The target is an XRE family transcriptional regulator from Eubacteriales, possibly a single domain of it.

Target sequence: MDKSTTGKLSEILSTIDSAQEMEQYMDMPKVSDSFRTFSGYFRSLPAVYNMDSAEMIRKSGLERSYYYQVMKGKRNPGRDKVLRLCLAAGLGLKETTRALELSGNAMLYPRRRRDIILTVAINQKAGVDDTNLLLFKYGEEPLE

Starting nanobody, numbered sequentially along the chain: EVQLVESGGGLVQAGGSLRLSCVASGINIENNKLAWYRQPPGNERDWVATIDFGITDYADSVKGRFTVSRDNAKNTLYLQMNSLEPEDTATYYCWDGFRLIWGQGTLVTVSS

All structures and binding effects described here are predicted by computation, and none has been measured.

The first variant makes the edits Ile27Asn/Gly97Leu in the nanobody, and predicted affinity is higher. In CDR1, Ile27 rests against the target's Tyr49, whereas Asn27 hydrogen-bonds to the target's Asn50. In CDR3, Gly97 only grazes the target's Phe35, while leucine supplies a nonpolar side chain that meets the target's Val31. Elsewhere, binder Glu30 gains a hydrogen bond to target Tyr68, and binder Tyr37 and Trp95 leave target Pro29. Either edit could account for the gain, and both are carried forward in the reference, the best design so far.

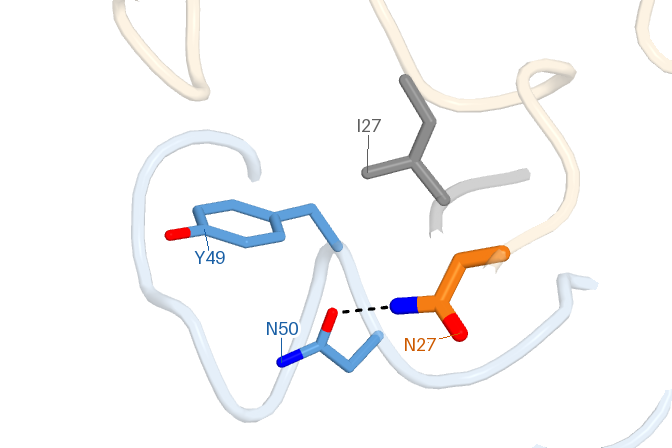
Ile27Asn beside target Tyr49 and Asn50, with the old binder overlaid on the new pose, the old side chain gray, the new one orange and target residues blue. Here and below, any dashes link polar atoms that lie close in one sampled model; the text follows the consensus of the predictions, so the two can differ.

With Asn27Gln/Arg99Leu, computed binding goes down sharply. In the reference, Asn27 bonds to the target's Asn50, and Arg99 lies against the target's Tyr49 while hydrogen-bonding to its backbone. Glutamine lengthens the amide's reach, and leucine has no side-chain donor to replace arginine's. The variant cannot be placed reliably on the target, and the effects of the edits cannot be separated.

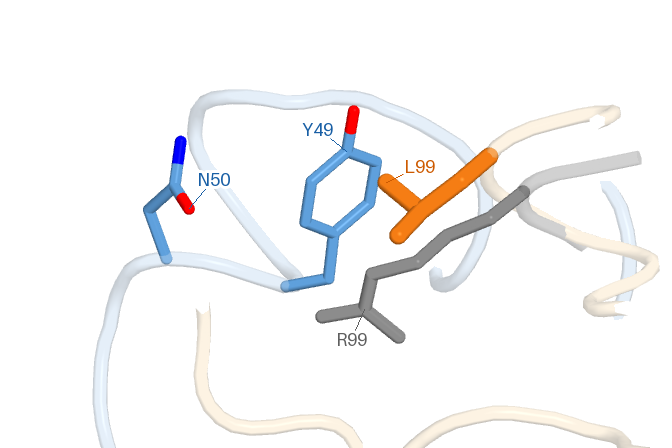
Arg99Leu near target Tyr49 and Asn50.

The predicted effect of Lys33Arg is negative. This CDR1 lysine only brushes the target's Lys30, Ser34 and Arg43, while arginine forms a hydrogen bond to the backbone of that Lys30. The new bond does not explain the decline, though a bulkier cation may be awkward so close to basic target residues.

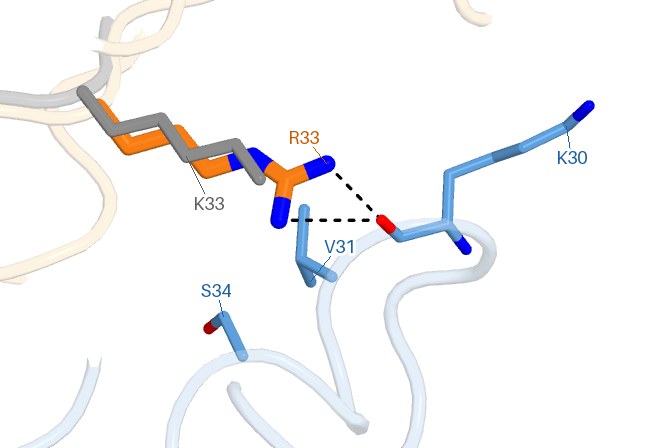
Lys33Arg with target Lys30, Val31 and Ser34.

Leu97Asp lowers predicted affinity. Leucine's contact with the target's Val31 disappears, and aspartate merely skims the target's Phe35. The hydrogen bonds from binder Glu30 to target Tyr68 and from binder Arg99 to the target's Tyr49 backbone also go. A carboxylate is costly to strip of water, and these nonpolar neighbors probably offer little in return.

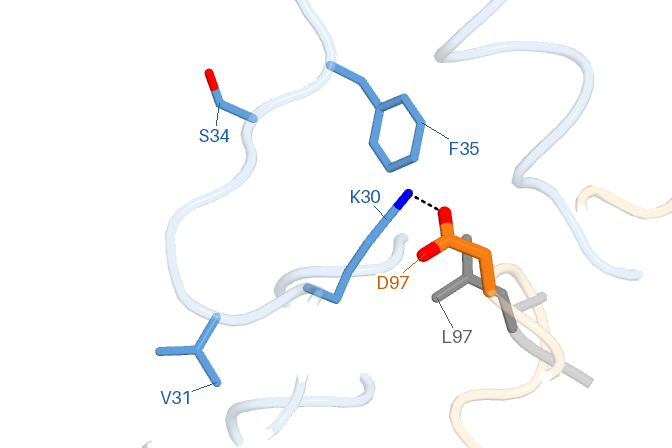
Leu97Asp among target Lys30, Val31, Ser34 and Phe35.

For Lys33Ala/Leu100Phe, the predicted effect is strongly negative. Alanine removes most of a side chain that has only light contacts, while phenylalanine enlarges the CDR3 residue lying against the target's Lys8 and Ile12. No dependable pose emerges, and this variant alone cannot show which edit matters.

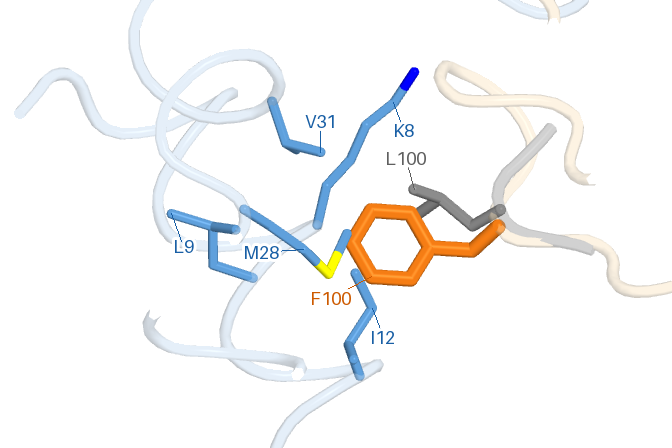
Leu100Phe, with the variant overlaid on the earlier pose, near target Lys8, Leu9, Ile12, Met28 and Val31.

When the binder receives Asp52Leu, computed binding falls steeply. This CDR2 aspartate forms a salt bridge with the target's Arg43. Leucine is similar in shape but uncharged, and the variant has no well-defined position on the target. The likely inference is that the charge pair anchors the interface.

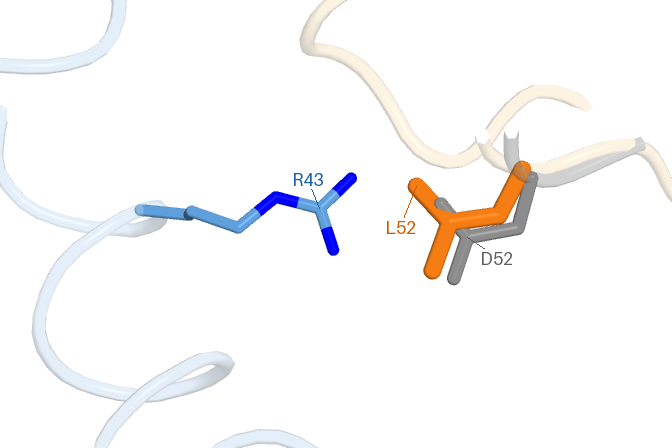
Asp52Leu facing target Arg43, with the variant overlaid on the earlier pose.

Predicted affinity is lower with Leu100Asp. Where leucine meets the target's Lys8 and Ile12, aspartate holds no lasting contact. The pose shifts, and binder Leu97 loses the target's Val31. Despite the nearby lysine, this site appears to favor hydrocarbon over a negative charge.

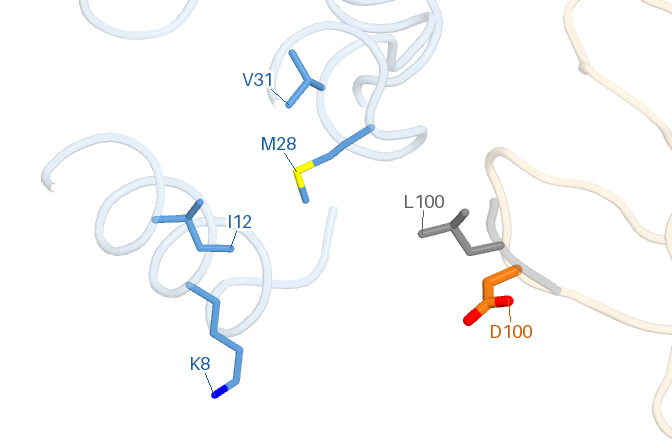
Leu100Asp near target Lys8, Ile12, Met28 and Val31.

The pair Phe53Trp/Leu100Val has a negative predicted effect. Phe53, in CDR2, sits against the target's Arg43, Tyr68, Met71 and Lys72; the larger tryptophan loses Arg43 and keeps the rest. Valine, shorter than leucine, finds no persistent partner, and binder Glu30 loses its bond to target Tyr68. Both edits give up packing, so either may contribute.

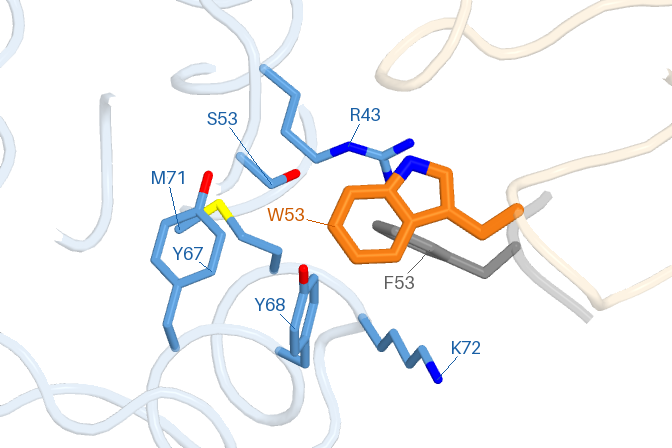
Phe53Trp among target Arg43, Tyr68, Met71 and Lys72.

Phe98Ile sends computed binding far down. In the reference, this CDR3 ring lies against the target's Arg43 and Ser44. Isoleucine is still hydrophobic, but it is branched and lacks a flat aromatic face, and no reliable pose is found. Nonpolar character alone seems insufficient here.

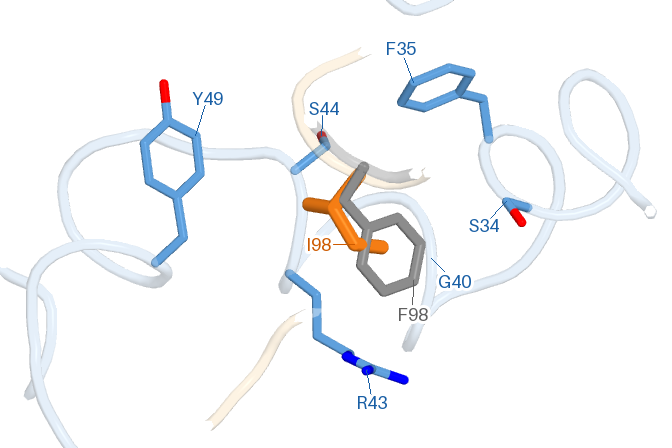
Phe98Ile near target Phe35, Gly40, Arg43, Ser44 and Tyr49.

With Phe98Gly, predicted affinity is much lower. Glycine leaves no side chain to cover the target's Arg43 and Ser44, and the placement of the binder is again uncertain. The missing ring is a plausible cause, perhaps compounded by a more flexible loop.

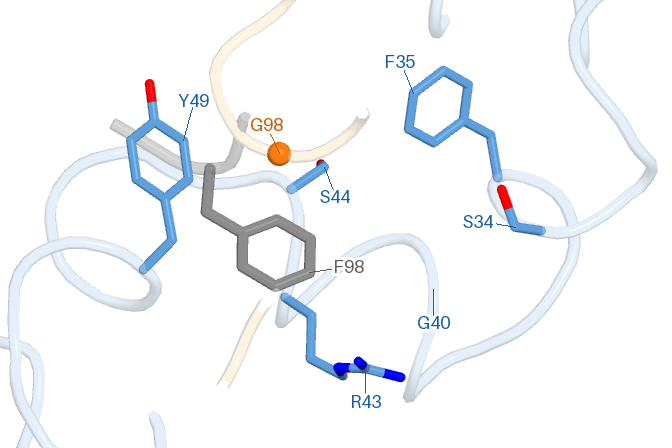
Phe98Gly near target Phe35, Gly40, Arg43, Ser44 and Tyr49.

Asn27Arg leaves computed binding about the same. Arginine replaces asparagine's hydrogen bond to the target's Asn50 with one to that residue's backbone, and also leans against it. Binder Lys33 gains a bond to target Ser34. Position 27 appears to accept quite different polar side chains, and the reference keeps asparagine.

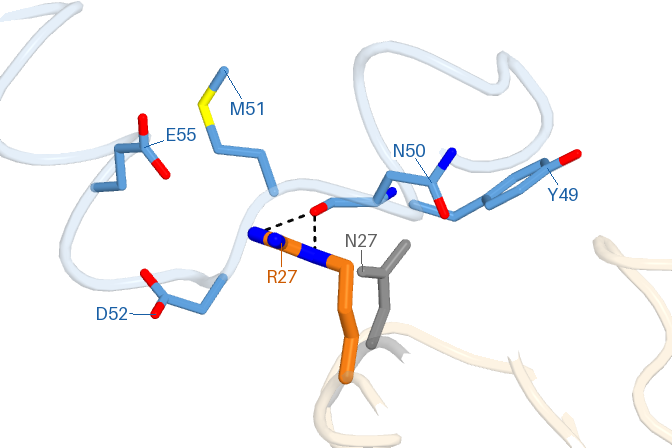
Asn27Arg beside target Tyr49, Asn50, Met51 and Asp52.

On its own, Leu100Phe has an essentially neutral predicted effect. The ring keeps the target's Ile12 and exchanges its Lys8 for Met28, so nonpolar contact is preserved. This suggests that the large loss with Lys33Ala/Leu100Phe comes from the alanine, or from the combination.

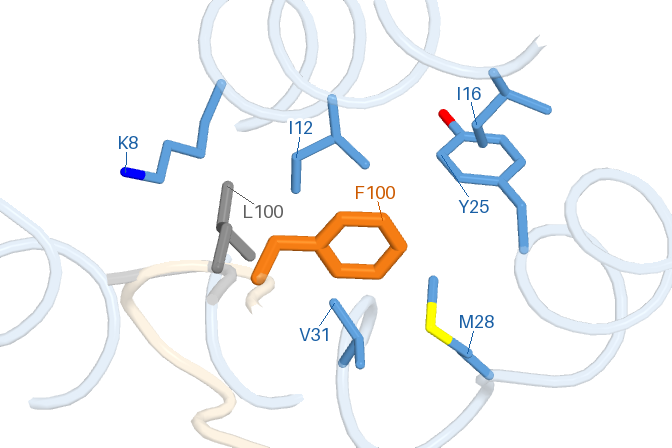
Leu100Phe near target Lys8, Ile12, Met28 and Val31.

Computed binding goes down with Asp57Gly/Phe98Tyr. Glycine removes the CDR2 carboxylate that pairs with the target's Lys30, and tyrosine adds a hydroxyl to the ring lying on the target's Arg43 and Ser44. The pose is too uncertain to reveal new contacts, and neither edit can be singled out.

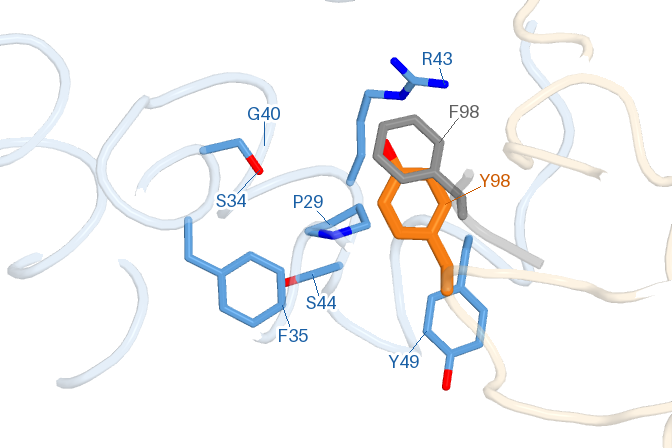
Phe98Tyr near target Ser34, Phe35, Arg43, Ser44 and Tyr49.

For Asn31Val, in CDR1, predicted affinity is lower. The backbone hydrogen bond to the target's Arg43 survives, and valine adds packing against that arginine, so the contacts do not account for the loss. A β-branched residue may suit the shape of this loop less well.

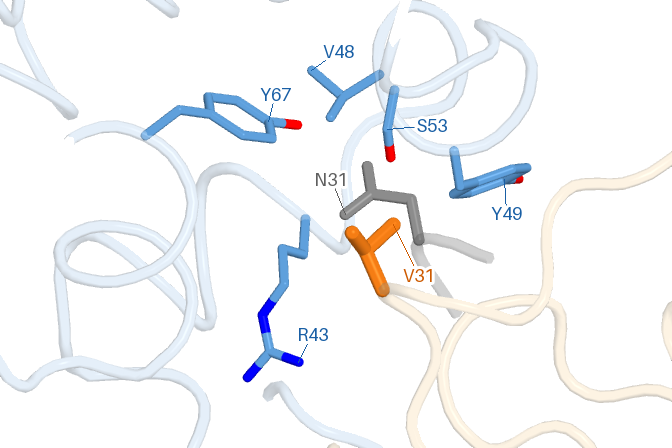
Asn31Val near target Arg43, Val48, Tyr49 and Ser53.

Leu100Met brings little change in predicted affinity. Like phenylalanine, methionine lies against the target's Ile12 and Met28 in place of Lys8 and Ile12. The site seems to need a nonpolar side chain with enough reach, without demanding one shape. Leucine stays in the reference.

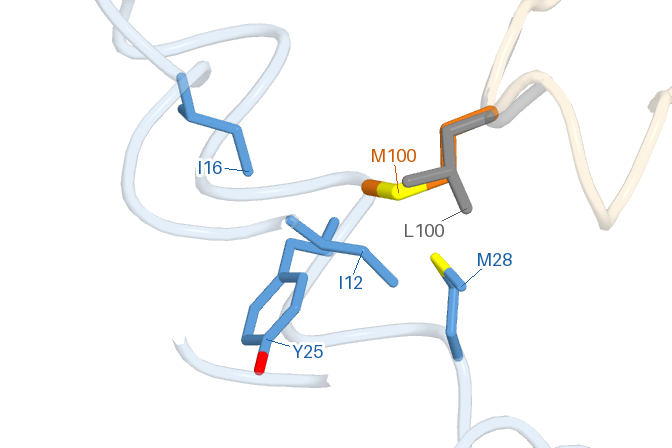
Leu100Met near target Ile12, Ile16, Tyr25 and Met28, with the old binder overlaid on the new pose.

The predicted effect of Ile55Asp is positive. In the reference, this CDR2 isoleucine has no consistent contact with the target. Aspartate settles against the target's Lys72 and forms salt bridges with both it and Lys74, a charge match that probably explains the gain. Binder Tyr37 and Trp95 also return to target Pro29, and binder Glu30 bonds to the backbone of target Ser53. The edit joins the reference.

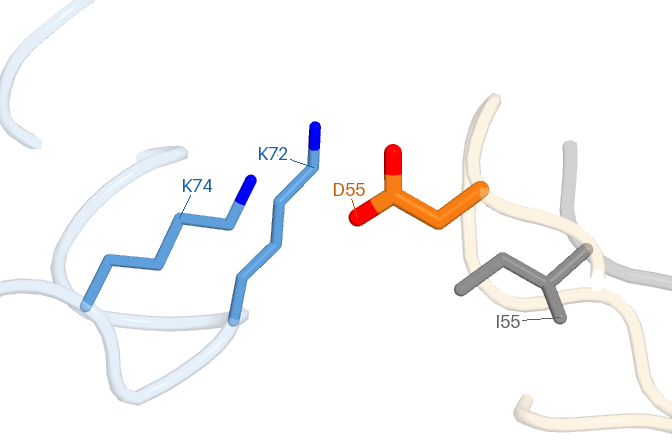
Ile55Asp facing target Lys72 and Lys74.

With Asn32Lys, computed binding goes up. This CDR1 asparagine barely reaches the target's Arg43 and Tyr49, whereas the longer lysine lies along Tyr49 and hydrogen-bonds to its backbone. The pose shifts as well. Binder Glu1 pairs with target Lys8, and binder Asn27 meets target Tyr49. The salt bridge from binder Arg45 to target Asp27 is lost, as is the packing of binder Trp95 on target Pro29 and binder Leu97 on target Val31. The benefit may therefore reflect the overall repositioning as well as the lysine's own contacts. The edit is kept.

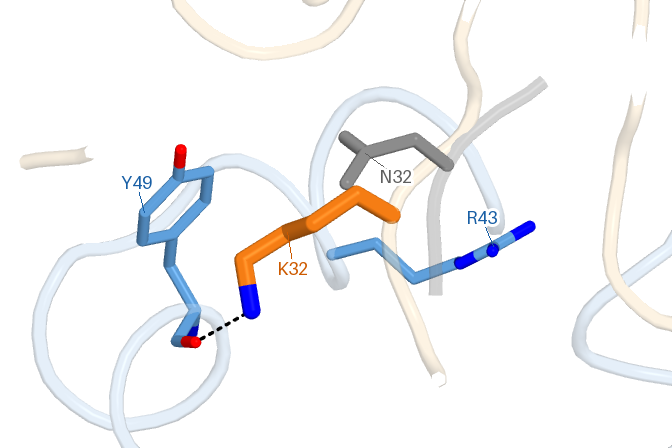
Asn32Lys beside target Arg43 and Tyr49.

The best design overall carries Ile27Asn/Asn32Lys/Ile55Asp/Gly97Leu. Its predicted affinity is much higher than that of the starting nanobody, and its interface is modelled with confidence.

Final sequence: EVQLVESGGGLVQAGGSLRLSCVASGNNIENKKLAWYRQPPGNERDWVATIDFGDTDYADSVKGRFTVSRDNAKNTLYLQMNSLEPEDTATYYCWDLFRLIWGQGTLVTVSS

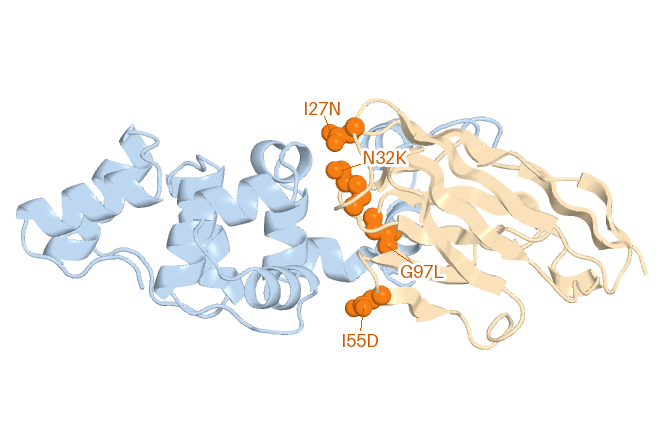
The whole final complex, with the target pale blue, the binder pale orange and side chains that differ from the start as orange spheres.

The predictions favor a binder that meets this target's basic residues with carboxylates: Asp52 for the target's Arg43, and Asp55 for its Lys72 and Lys74. Binder Asp57 pairs similarly with target Lys30, although its contribution is not isolated. The target's Arg43 is also flanked by the binder's Phe98 and Phe53, with the clearer case for retaining the ring at 98. Around the target's Tyr49 and Asn50, the favored side chains combine packing with hydrogen bonding: lysine at 32, asparagine or arginine at 27, and, less certainly, Arg99.

Binder position 100 is best served by leucine, methionine or phenylalanine. In the final pose, Leu100 lies against the target's Leu9, Val31 and Phe35, and both it and binder Trp102 pair their backbones with the target's N-terminal segment. The predictions argue against aspartate at 97 or 100, leucine at 52, and isoleucine or glycine at 98. They also favor keeping the binder's Asn31 and Lys33, where valine and arginine, respectively, add contacts yet lower computed binding.